# Mutating an antibody Fv against a tetratricopeptide repeat protein

The target was a tetratricopeptide repeat-containing protein from Aneurinibacillus. Its site was a mostly helical surface, with an acidic stretch beside a patch of hydrophobic and polar side chains.

Target sequence: MDTEKNQAGKHYIKEAYRALFDHDFTRAVRAFEKAIQCDPANAAYYFKLSVTYARNQQLALAVQTIEKALNLEPNNEKFILQHKRLSCRRYTEEAVQRLEDGAEEQALALIERAVALDPLYVRAHYVAAQIYFLRRRYIEARKAARQAVWLDPNSAEAKTLLTRCREKVIAEKKKKGEA

Starting Fv: VH: QVQLVQSGAEVKKPGSSVKVSCKASGYTITSYATHWVRQAPGQGLEWIGYIYLKKGKTEYNQKFKDKATITADESTNTAYMELSSLRSEDTAVYYCARGHRRLAYWGQGTLVTVSS VL: DIQMTQSPSTLSASVGDRVTITCSASSSVLLLHWYQQKPGKAPKLLIYTADKLESGVPARFSGSGSGTEFTLTISSLQPDDFATYYCHQGLELPLTFGQGTKVEVK

Structure prediction before any mutation:
Amino acid sequence: MDTEKNQAGKHYIKEAYRALFDHDFTRAVRAFEKAIQCDPANAAYYFKLSVTYARNQQLALAVQTIEKALNLEPNNEKFILQHKRLSCRRYTEEAVQRLEDGAEEQALALIERAVALDPLYVRAHYVAAQIYFLRRRYIEARKAARQAVWLDPNSAEAKTLLTRCREKVIAEKKKKGEA
Amino acid sequence: QVQLVQSGAEVKKPGSSVKVSCKASGYTITSYATHWVRQAPGQGLEWIGYIYLKKGKTEYNQKFKDKATITADESTNTAYMELSSLRSEDTAVYYCARGHRRLAYWGQGTLVTVSS
Amino acid sequence: DIQMTQSPSTLSASVGDRVTITCSASSSVLLLHWYQQKPGKAPKLLIYTADKLESGVPARFSGSGSGTEFTLTISSLQPDDFATYYCHQGLELPLTFGQGTKVEVK
Repeated sequence: MDTEKNQAGKHYIKEAYRALFDHDFTRAVRAFEKAIQCDPANAAYYFKLSVTYARNQQLALAVQTIEKALNLEPNNEKFILQHKRLSCRRYTEEAVQRLEDGAEEQALALIERAVALDPLYVRAHYVAAQIYFLRRRYIEARKAARQAVWLDPNSAEAKTLLTRCREKVIAEKKKKGEA
Repeated sequence: QVQLVQSGAEVKKPGSSVKVSCKASGYTITSYATHWVRQAPGQGLEWIGYIYLKKGKTEYNQKFKDKATITADESTNTAYMELSSLRSEDTAVYYCARGHRRLAYWGQGTLVTVSS
Repeated sequence: DIQMTQSPSTLSASVGDRVTITCSASSSVLLLHWYQQKPGKAPKLLIYTADKLESGVPARFSGSGSGTEFTLTISSLQPDDFATYYCHQGLELPLTFGQGTKVEVK
């Protein structure tokens, strides 16, 4: 019984990795789901499925899946970190949605939570910089844009934003200094 | 459900003024920004400005700040745009639109023709 | 002001063609939207925030891009898709539109 389930689960895991190698995330998701049916107490399968869901742009499912992994192993540091990373991404996109809806204070609160959850997520810093810029908080915008550039020096969008933030800070200093 | 109905087409002489209305239904006009956008014949879209009563804000594209005056009347749930000192170059279709950072709901447009 | 530049200005295409329209911004934008406009009609929102499909818009429309470079794609052009398309930045005042791309029958 357990040996047959274990071998069937391992077969689906091999298929999942083959699909990942081929960048076929939909097939990888299905293979991990079948592996979980074979061994529903295997926390690592949920963790891998969560990573695969996130790469397949299924963020809500990725969060649900990592929460199942945490239910099985609540103190697993990899699972805690994955949950923080995914929550940061979710708060970041919610902040953008609030900004689109005109709720700039809510957007700012959400993006600040996102940055606190995962200070290494470049997009969170980029979105924070944009929100600060719109609110004419150019010194704070520059700090966030600088952080985005530091984390990803190849991001043309973060560099362009940083340059623009610097120009606004200089322009505000000139205005005050010349008055 | 959400609907913006604009006043009818206008034919005006140069130097006169016109006031275009935009009546909102399905929501309270104070709760969202109302934008005005123009389109000259055969041309693209130009943003004129917006009014957002909840925040007490009215903002204009600098190109139109001496041409357009945007107001709203909460009691009739209607936004207005007045164009002054009309010239033939002001001939265009004028749209109202509801939104903050994207314009998802549009009026049907009002053609203003200025002819000498 | 953020300038929005579309390419091409005019595109001749046949039903079934894959159509790609590009939009370039003079500064980084977070909120980039795509509109469709048919003669005598108001613009209709298709794509918001670069890649999100507005409710009721057919799945053959998609958007991509970030920062300063954005793309609207129609995977298989239908008769209803001959129209003018505009990109629009909703981030900073003054709000600005691209000059438009007319998609017309070949």

All structures and binding outcomes here were computed by a model, and none was measured. Numbering is sequential along each chain; Fv residues are labelled heavy-chain or light-chain.

In the starting model, heavy-chain CDR3 faced target E100, D101, G102 and E104, while the light chain reached from target V96 and L99 across Y126 and Q130 to E157 and R164.

## 1. Heavy-chain L103->F, light-chain D51->S

Note re heavy-chain L103->F with light-chain D51->S: predicted affinity stayed about the same. Neither position, in CDR-H3 and CDR-L2 respectively, touched the target consistently before or after, although heavy-chain R101 lost its backbone hydrogen bond with target E100. The starting design remained the running best.

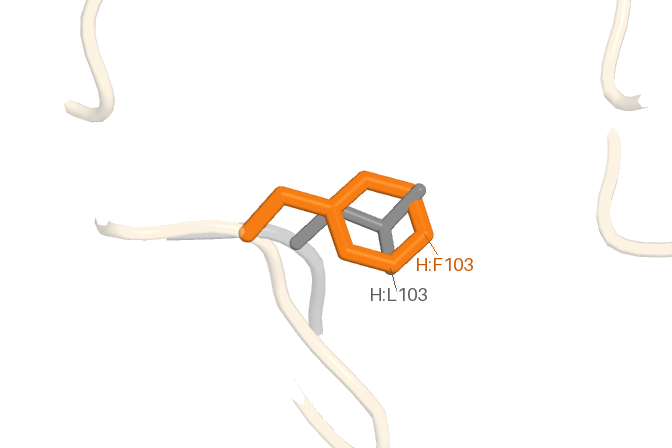
Heavy-chain L103->F, old side chain gray and new orange, with no target residue (otherwise blue) near enough to draw. The close-ups each come from a single predicted structure, whose polar contacts are dashed; only those that persist from model to model count as bonds in the text.

## 2. Light-chain L30->F and H33->T

The light-chain L30->F and H33->T substitutions in CDR-L1 reduced predicted affinity and were dropped. The leucine had rested against target V96, V127 and Q130; the larger ring also reached L99 and Y126. Light-chain position 33 only grazed target E100 either way. Light-chain T49 gained a backbone hydrogen bond to target E100, but light-chain S66 lost its bond to target E157. Broader contact did not mean a better fit.

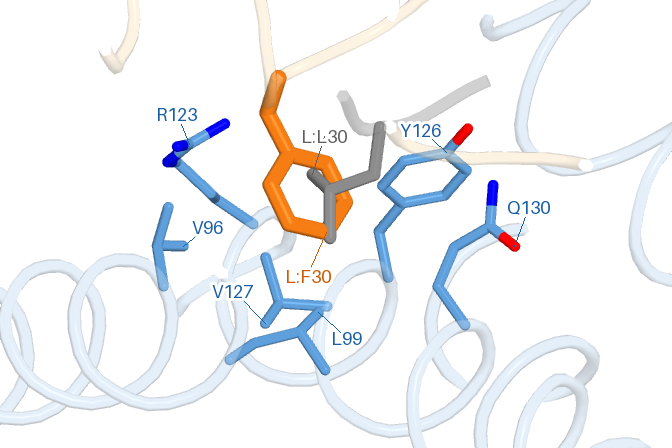
Light-chain L30->F among target V96, L99, R123, Y126, V127 and Q130.

## 3. Heavy-chain T28->S, light-chain L91->Q

Entry note: the heavy-chain T28->S, light-chain L91->Q mutant was predicted to bind more tightly and became the running best. In CDR-L3, glutamine kept the leucine's packing against target L134 and added a hydrogen bond to Q130, which also gained a bond from the light-chain S28 backbone. An amide plausibly suited this partly polar spot. The heavy-chain position made no lasting contact, but the mutations were not tested separately.

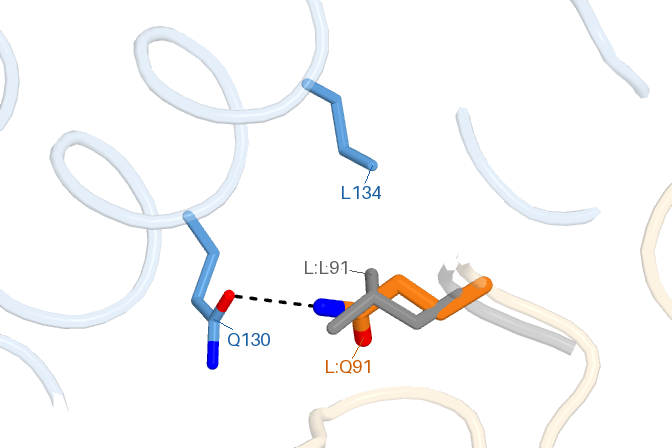
Light-chain L91->Q beside target Q130 and L134.

## 4. Heavy-chain H100->F, light-chain D51->S

Note re heavy-chain H100->F with light-chain D51->S: predicted affinity improved, and both were carried forward. The CDR-H3 phenylalanine lay against target D101 and G102 as histidine had, and light-chain position 51 still lacked a stable contact. Light-chain H33 now packed against and hydrogen-bonded to target E100, and light-chain K52 bonded to target Q97. Shedding a negative charge may have helped against an acidic surface, though the same mutation brought no gain in mutant 1.

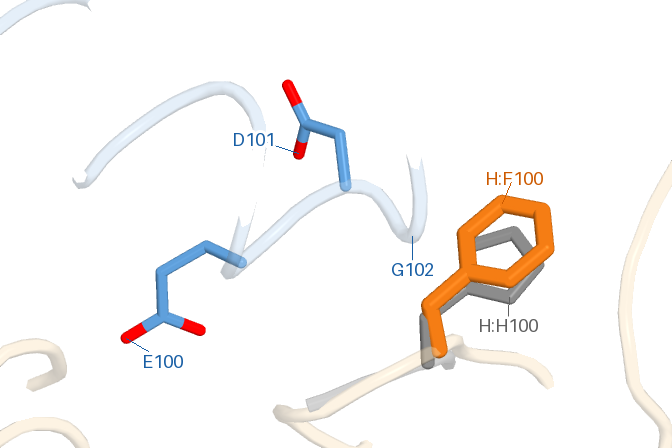
Heavy-chain H100->F with target E100, D101 and G102.

## 5. Heavy-chain S31->D, light-chain S28->N and L32->F

The heavy-chain S31->D and light-chain S28->N and L32->F substitutions enhanced predicted affinity, giving a new running best. In CDR-L1, asparagine kept the serine's hydrogen bond to the target E157 backbone and lost the backbone bond to Q130. It also bonded to target Y126 and nestled against Y126 and L161. Light-chain T49 gained a hydrogen bond to target Q97, while light-chain K52 switched from bonding to packing there. The other mutated positions had no persistent contacts, making the amide's longer reach a likely but unproven cause.

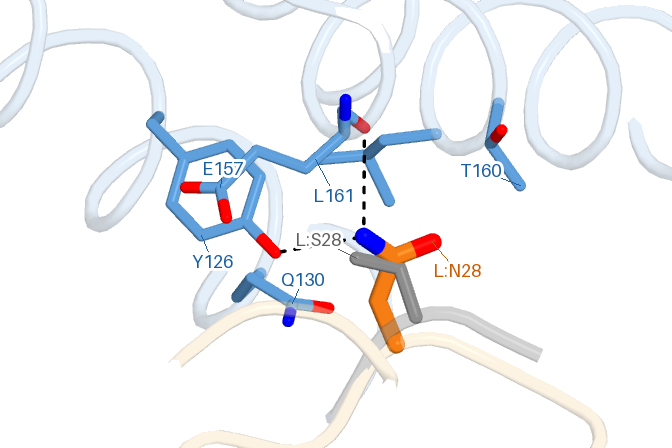
Light-chain S28->N with target Y126, Q130, E157, T160 and L161.

## 6. Heavy-chain R101->L and R102->Y, light-chain S27->D

Entry note: the heavy-chain R101->L, R102->Y and light-chain S27->D mutant was predicted to bind far less tightly than the running best. It could not be placed reliably on the target. The CDR-H3 arginines had formed salt bridges, the first with target E104 and the second with E100 and D101, so losing their charge probably hurt. The serine had lain against target R164; any attraction from aspartate did not rescue the combination.

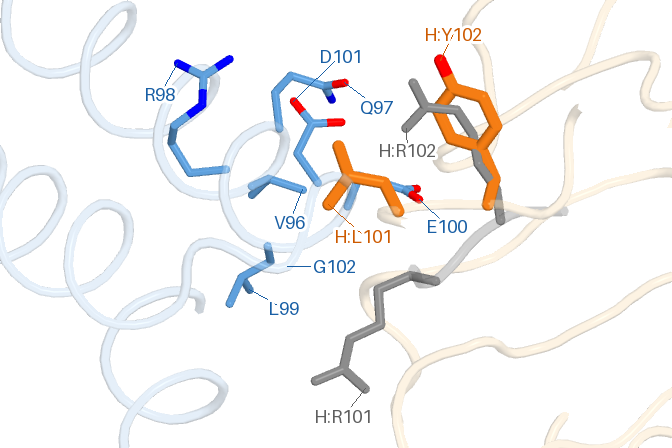
Heavy-chain R101->L and R102->Y laid onto the earlier pose, beside target V96 through G102.

## 7. Light-chain L30->S and L31->Y

Note re light-chain L30->S with L31->Y: predicted affinity weakened sharply, and no trustworthy pose emerged. In the running best, the first of these CDR-L1 leucines covered target Y126, V127 and Q130, and the second met L99 and E100. Serine may have offered too little hydrophobic surface, and tyrosine too much bulk.

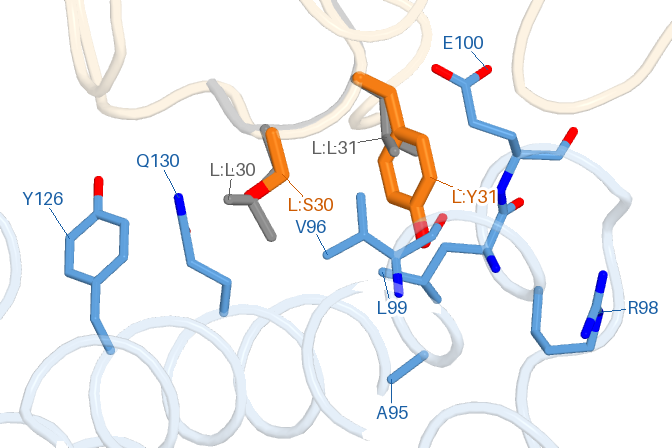
Light-chain L30->S and L31->Y on the earlier pose, near target V96, L99, E100, Y126 and Q130.

## 8. Heavy-chain R101->N, light-chain L31->Y

The heavy-chain R101->N and light-chain L31->Y substitutions greatly reduced predicted affinity, leaving the binding geometry uncertain. Neutral asparagine could not replace the salt bridge to target E104, and tyrosine may have crowded the leucine's place against target L99 and E100. Either could have accounted for the loss.

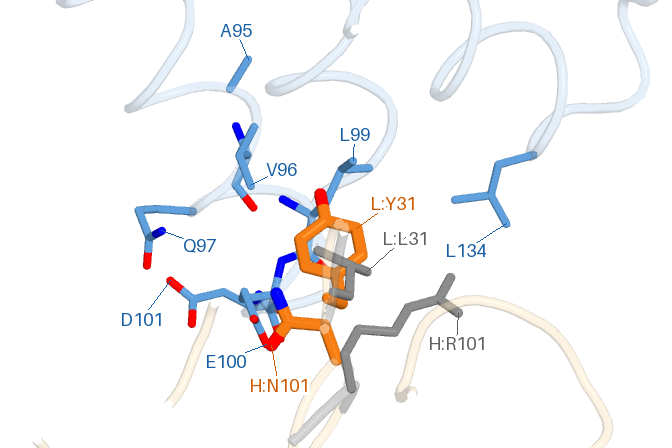
Light-chain L31->Y and heavy-chain R101->N on the earlier pose, near target V96, L99, E100, D101 and L134.

## 9. Heavy-chain F100->L, light-chain L30->Y and T49->R

Entry note: the heavy-chain F100->L, light-chain L30->Y and T49->R mutant bound far less tightly in the model, with no dependable pose. The CDR-L2 threonine had hydrogen-bonded to target Q97 and E100, and arginine may have been too long there despite its complementary charge. The mutant also removed the ring beside target D101 and G102 and enlarged the side chain facing V127, so the cause stayed unresolved.

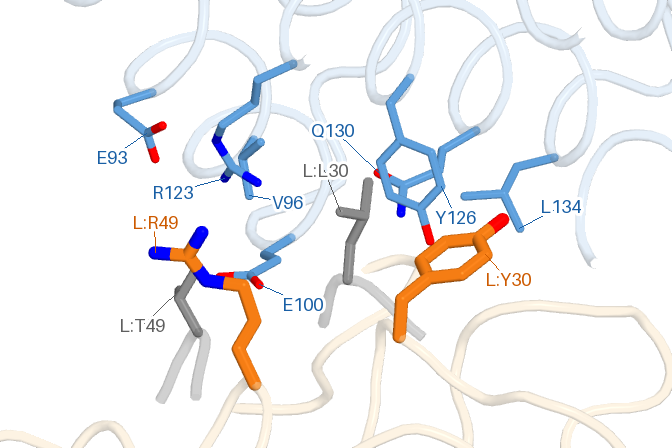
Light-chain L30->Y and T49->R with target E93, V96, E100, R123, Y126, Q130 and L134.

## 10. Light-chain N28->H and V29->T

Note re light-chain N28->H with V29->T: predicted affinity weakened. Histidine packed against target Y126, Q130 and L161 but lacked the asparagine's hydrogen bonds to Y126 and the E157 backbone. Light-chain position 29 merely brushed target Q130 throughout. Light-chain S27 traded packing for a hydrogen bond with target R164, and light-chain S66 lost its bond to target E157. The lost polar contacts probably outweighed the gains.

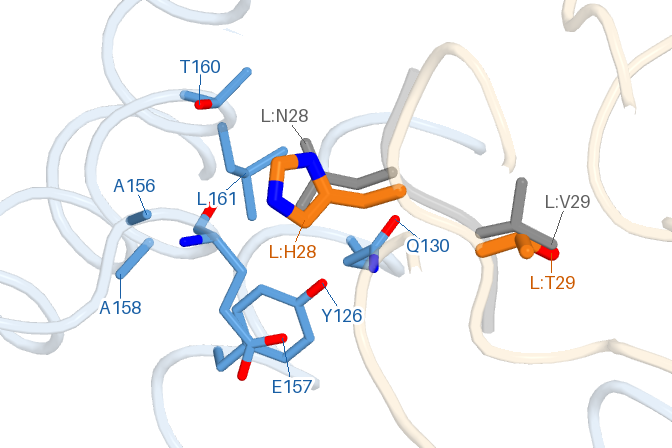
Light-chain N28->H and V29->T near target Y126, Q130, E157, T160 and L161.

## 11. Light-chain L31->T, Y48->D and E92->D

The light-chain L31->T, Y48->D and E92->D substitutions reduced predicted affinity severely, and the model settled on no convincing arrangement. Threonine offered less surface to target L99, the framework aspartate put a negative charge where tyrosine had met target E100, and the shorter CDR-L3 acid may have missed the salt bridge to target R164. Each was a plausible contributor.

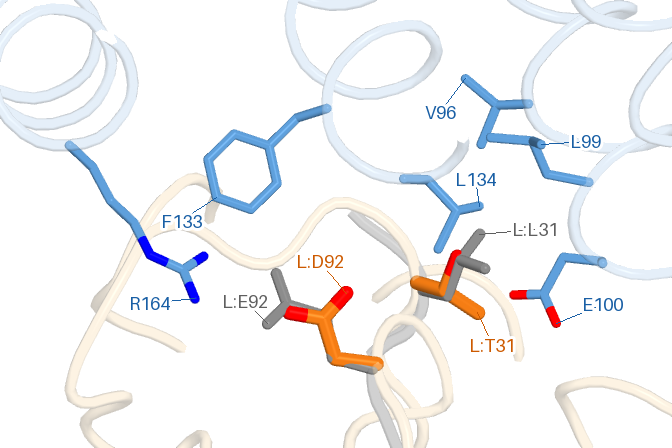
Light-chain L31->T and E92->D on the earlier pose, with target V96, L99, E100, F133, L134 and R164.

## 12. Light-chain L31->I and Y48->F

Entry note: the light-chain L31->I, Y48->F mutant was predicted to bind far less tightly than the running best. Isoleucine still met target L99 and E100, but phenylalanine only skimmed Q97 and E100, losing the tyrosine's packing. Hydrogen bonds from light-chain H33 to target E100 and light-chain T49 to target Q97 disappeared, while packing shifted elsewhere. Even a moved branch and a missing hydroxyl apparently unsettled this polar network.

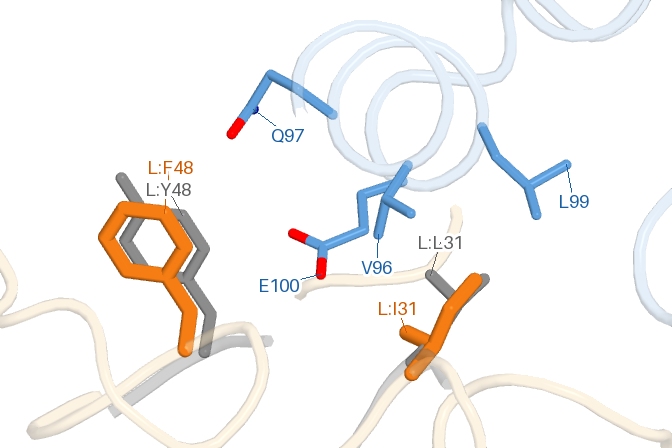
Light-chain L31->I and Y48->F with target V96, Q97, L99 and E100.

## 13. Heavy-chain R101->Y, light-chain N28->Y

Note re heavy-chain R101->Y with light-chain N28->Y: predicted affinity fell. The heavy-chain tyrosine touched target L99, E100 and L134 but replaced the E104 salt bridge with a hydrogen bond. The light-chain tyrosine lay against target Y126, E157 and L161 and made a backbone bond to T160, giving up the asparagine's hydrogen bonds. Aromatic packing seemed a poor exchange for matched charge and polarity.

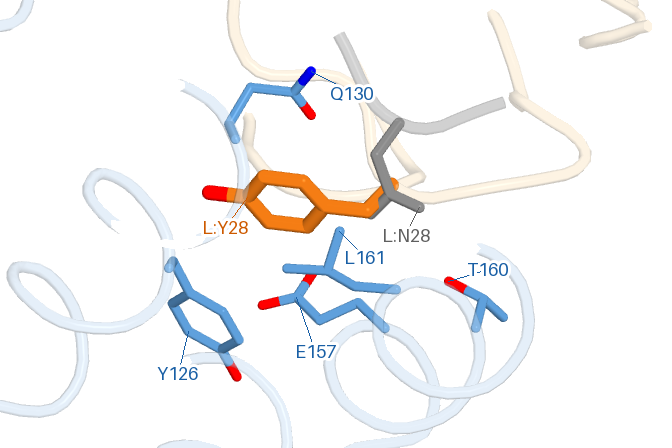
Light-chain N28->Y with target Y126, Q130, E157, T160 and L161.

## 14. Heavy-chain R101->H, light-chain H33->S

The heavy-chain R101->H and light-chain H33->S substitutions strongly reduced predicted affinity, with no reliable placement. Histidine, shorter than arginine and mostly neutral, was unlikely to sustain the salt bridge to target E104. Serine was probably too small to preserve the packing and hydrogen bond to target E100.

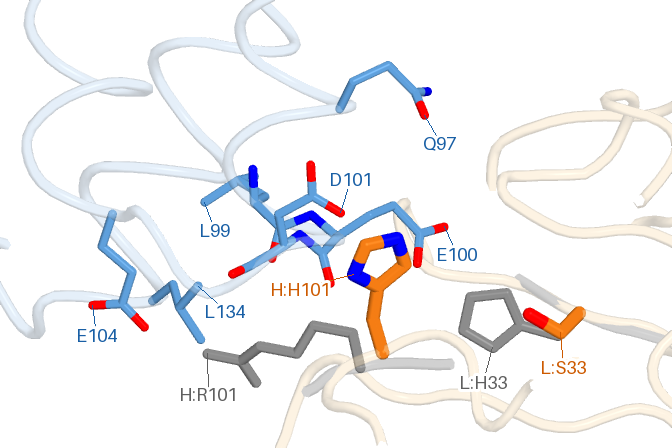
Heavy-chain R101->H and light-chain H33->S on the earlier pose, with target Q97, L99, E100, D101, E104 and L134.

## The final design and what the target wants

Mutant 5 was the overall best, with a confidently modelled interface and far better predicted binding than the start. It carried heavy-chain T28->S, S31->D and H100->F, and light-chain S28->N, L32->F, D51->S and L91->Q.

Final Fv: VH: QVQLVQSGAEVKKPGSSVKVSCKASGYSITDYATHWVRQAPGQGLEWIGYIYLKKGKTEYNQKFKDKATITADESTNTAYMELSSLRSEDTAVYYCARGFRRLAYWGQGTLVTVSS VL: DIQMTQSPSTLSASVGDRVTITCSASSNVLLFHWYQQKPGKAPKLLIYTASKLESGVPARFSGSGSGTEFTLTISSLQPDDFATYYCHQGQELPLTFGQGTKVEVK

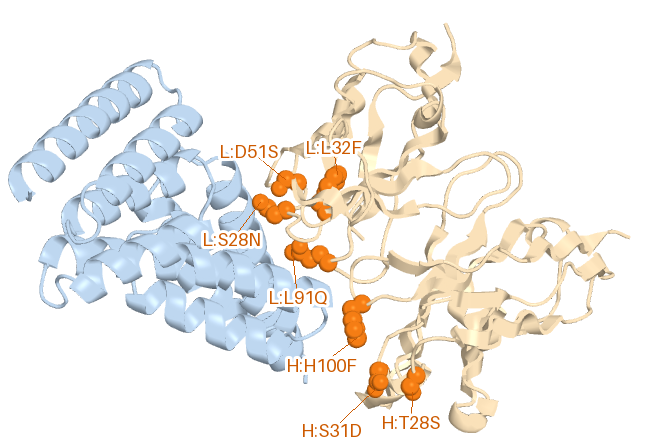
The final complex, target pale blue and binder pale orange, with side chains that differ from the start as orange spheres.

Since mutations came in groups, preferences at single positions remained inferences. At the target's acidic stretch, the predictions favored long, positive side chains at heavy-chain 101 and 102, with heavy-chain F100 against target D101 and G102. Light-chain H33, Y48 and T49 completed the packing and hydrogen bonding around target E100.

Further across the site, they favored leucines at light-chain 30 and 31 against target V127 and L99, and amides at light-chain 28 and 91 to bond with target Y126 and Q130. Light-chain E92 paired with target R164, and light-chain S66 and G67 with target E157.

The predictions disfavored combinations that removed the heavy-chain arginines, put aromatic rings at light-chain 28, 30 or 31, or reshaped the residues around target E100, even conservatively.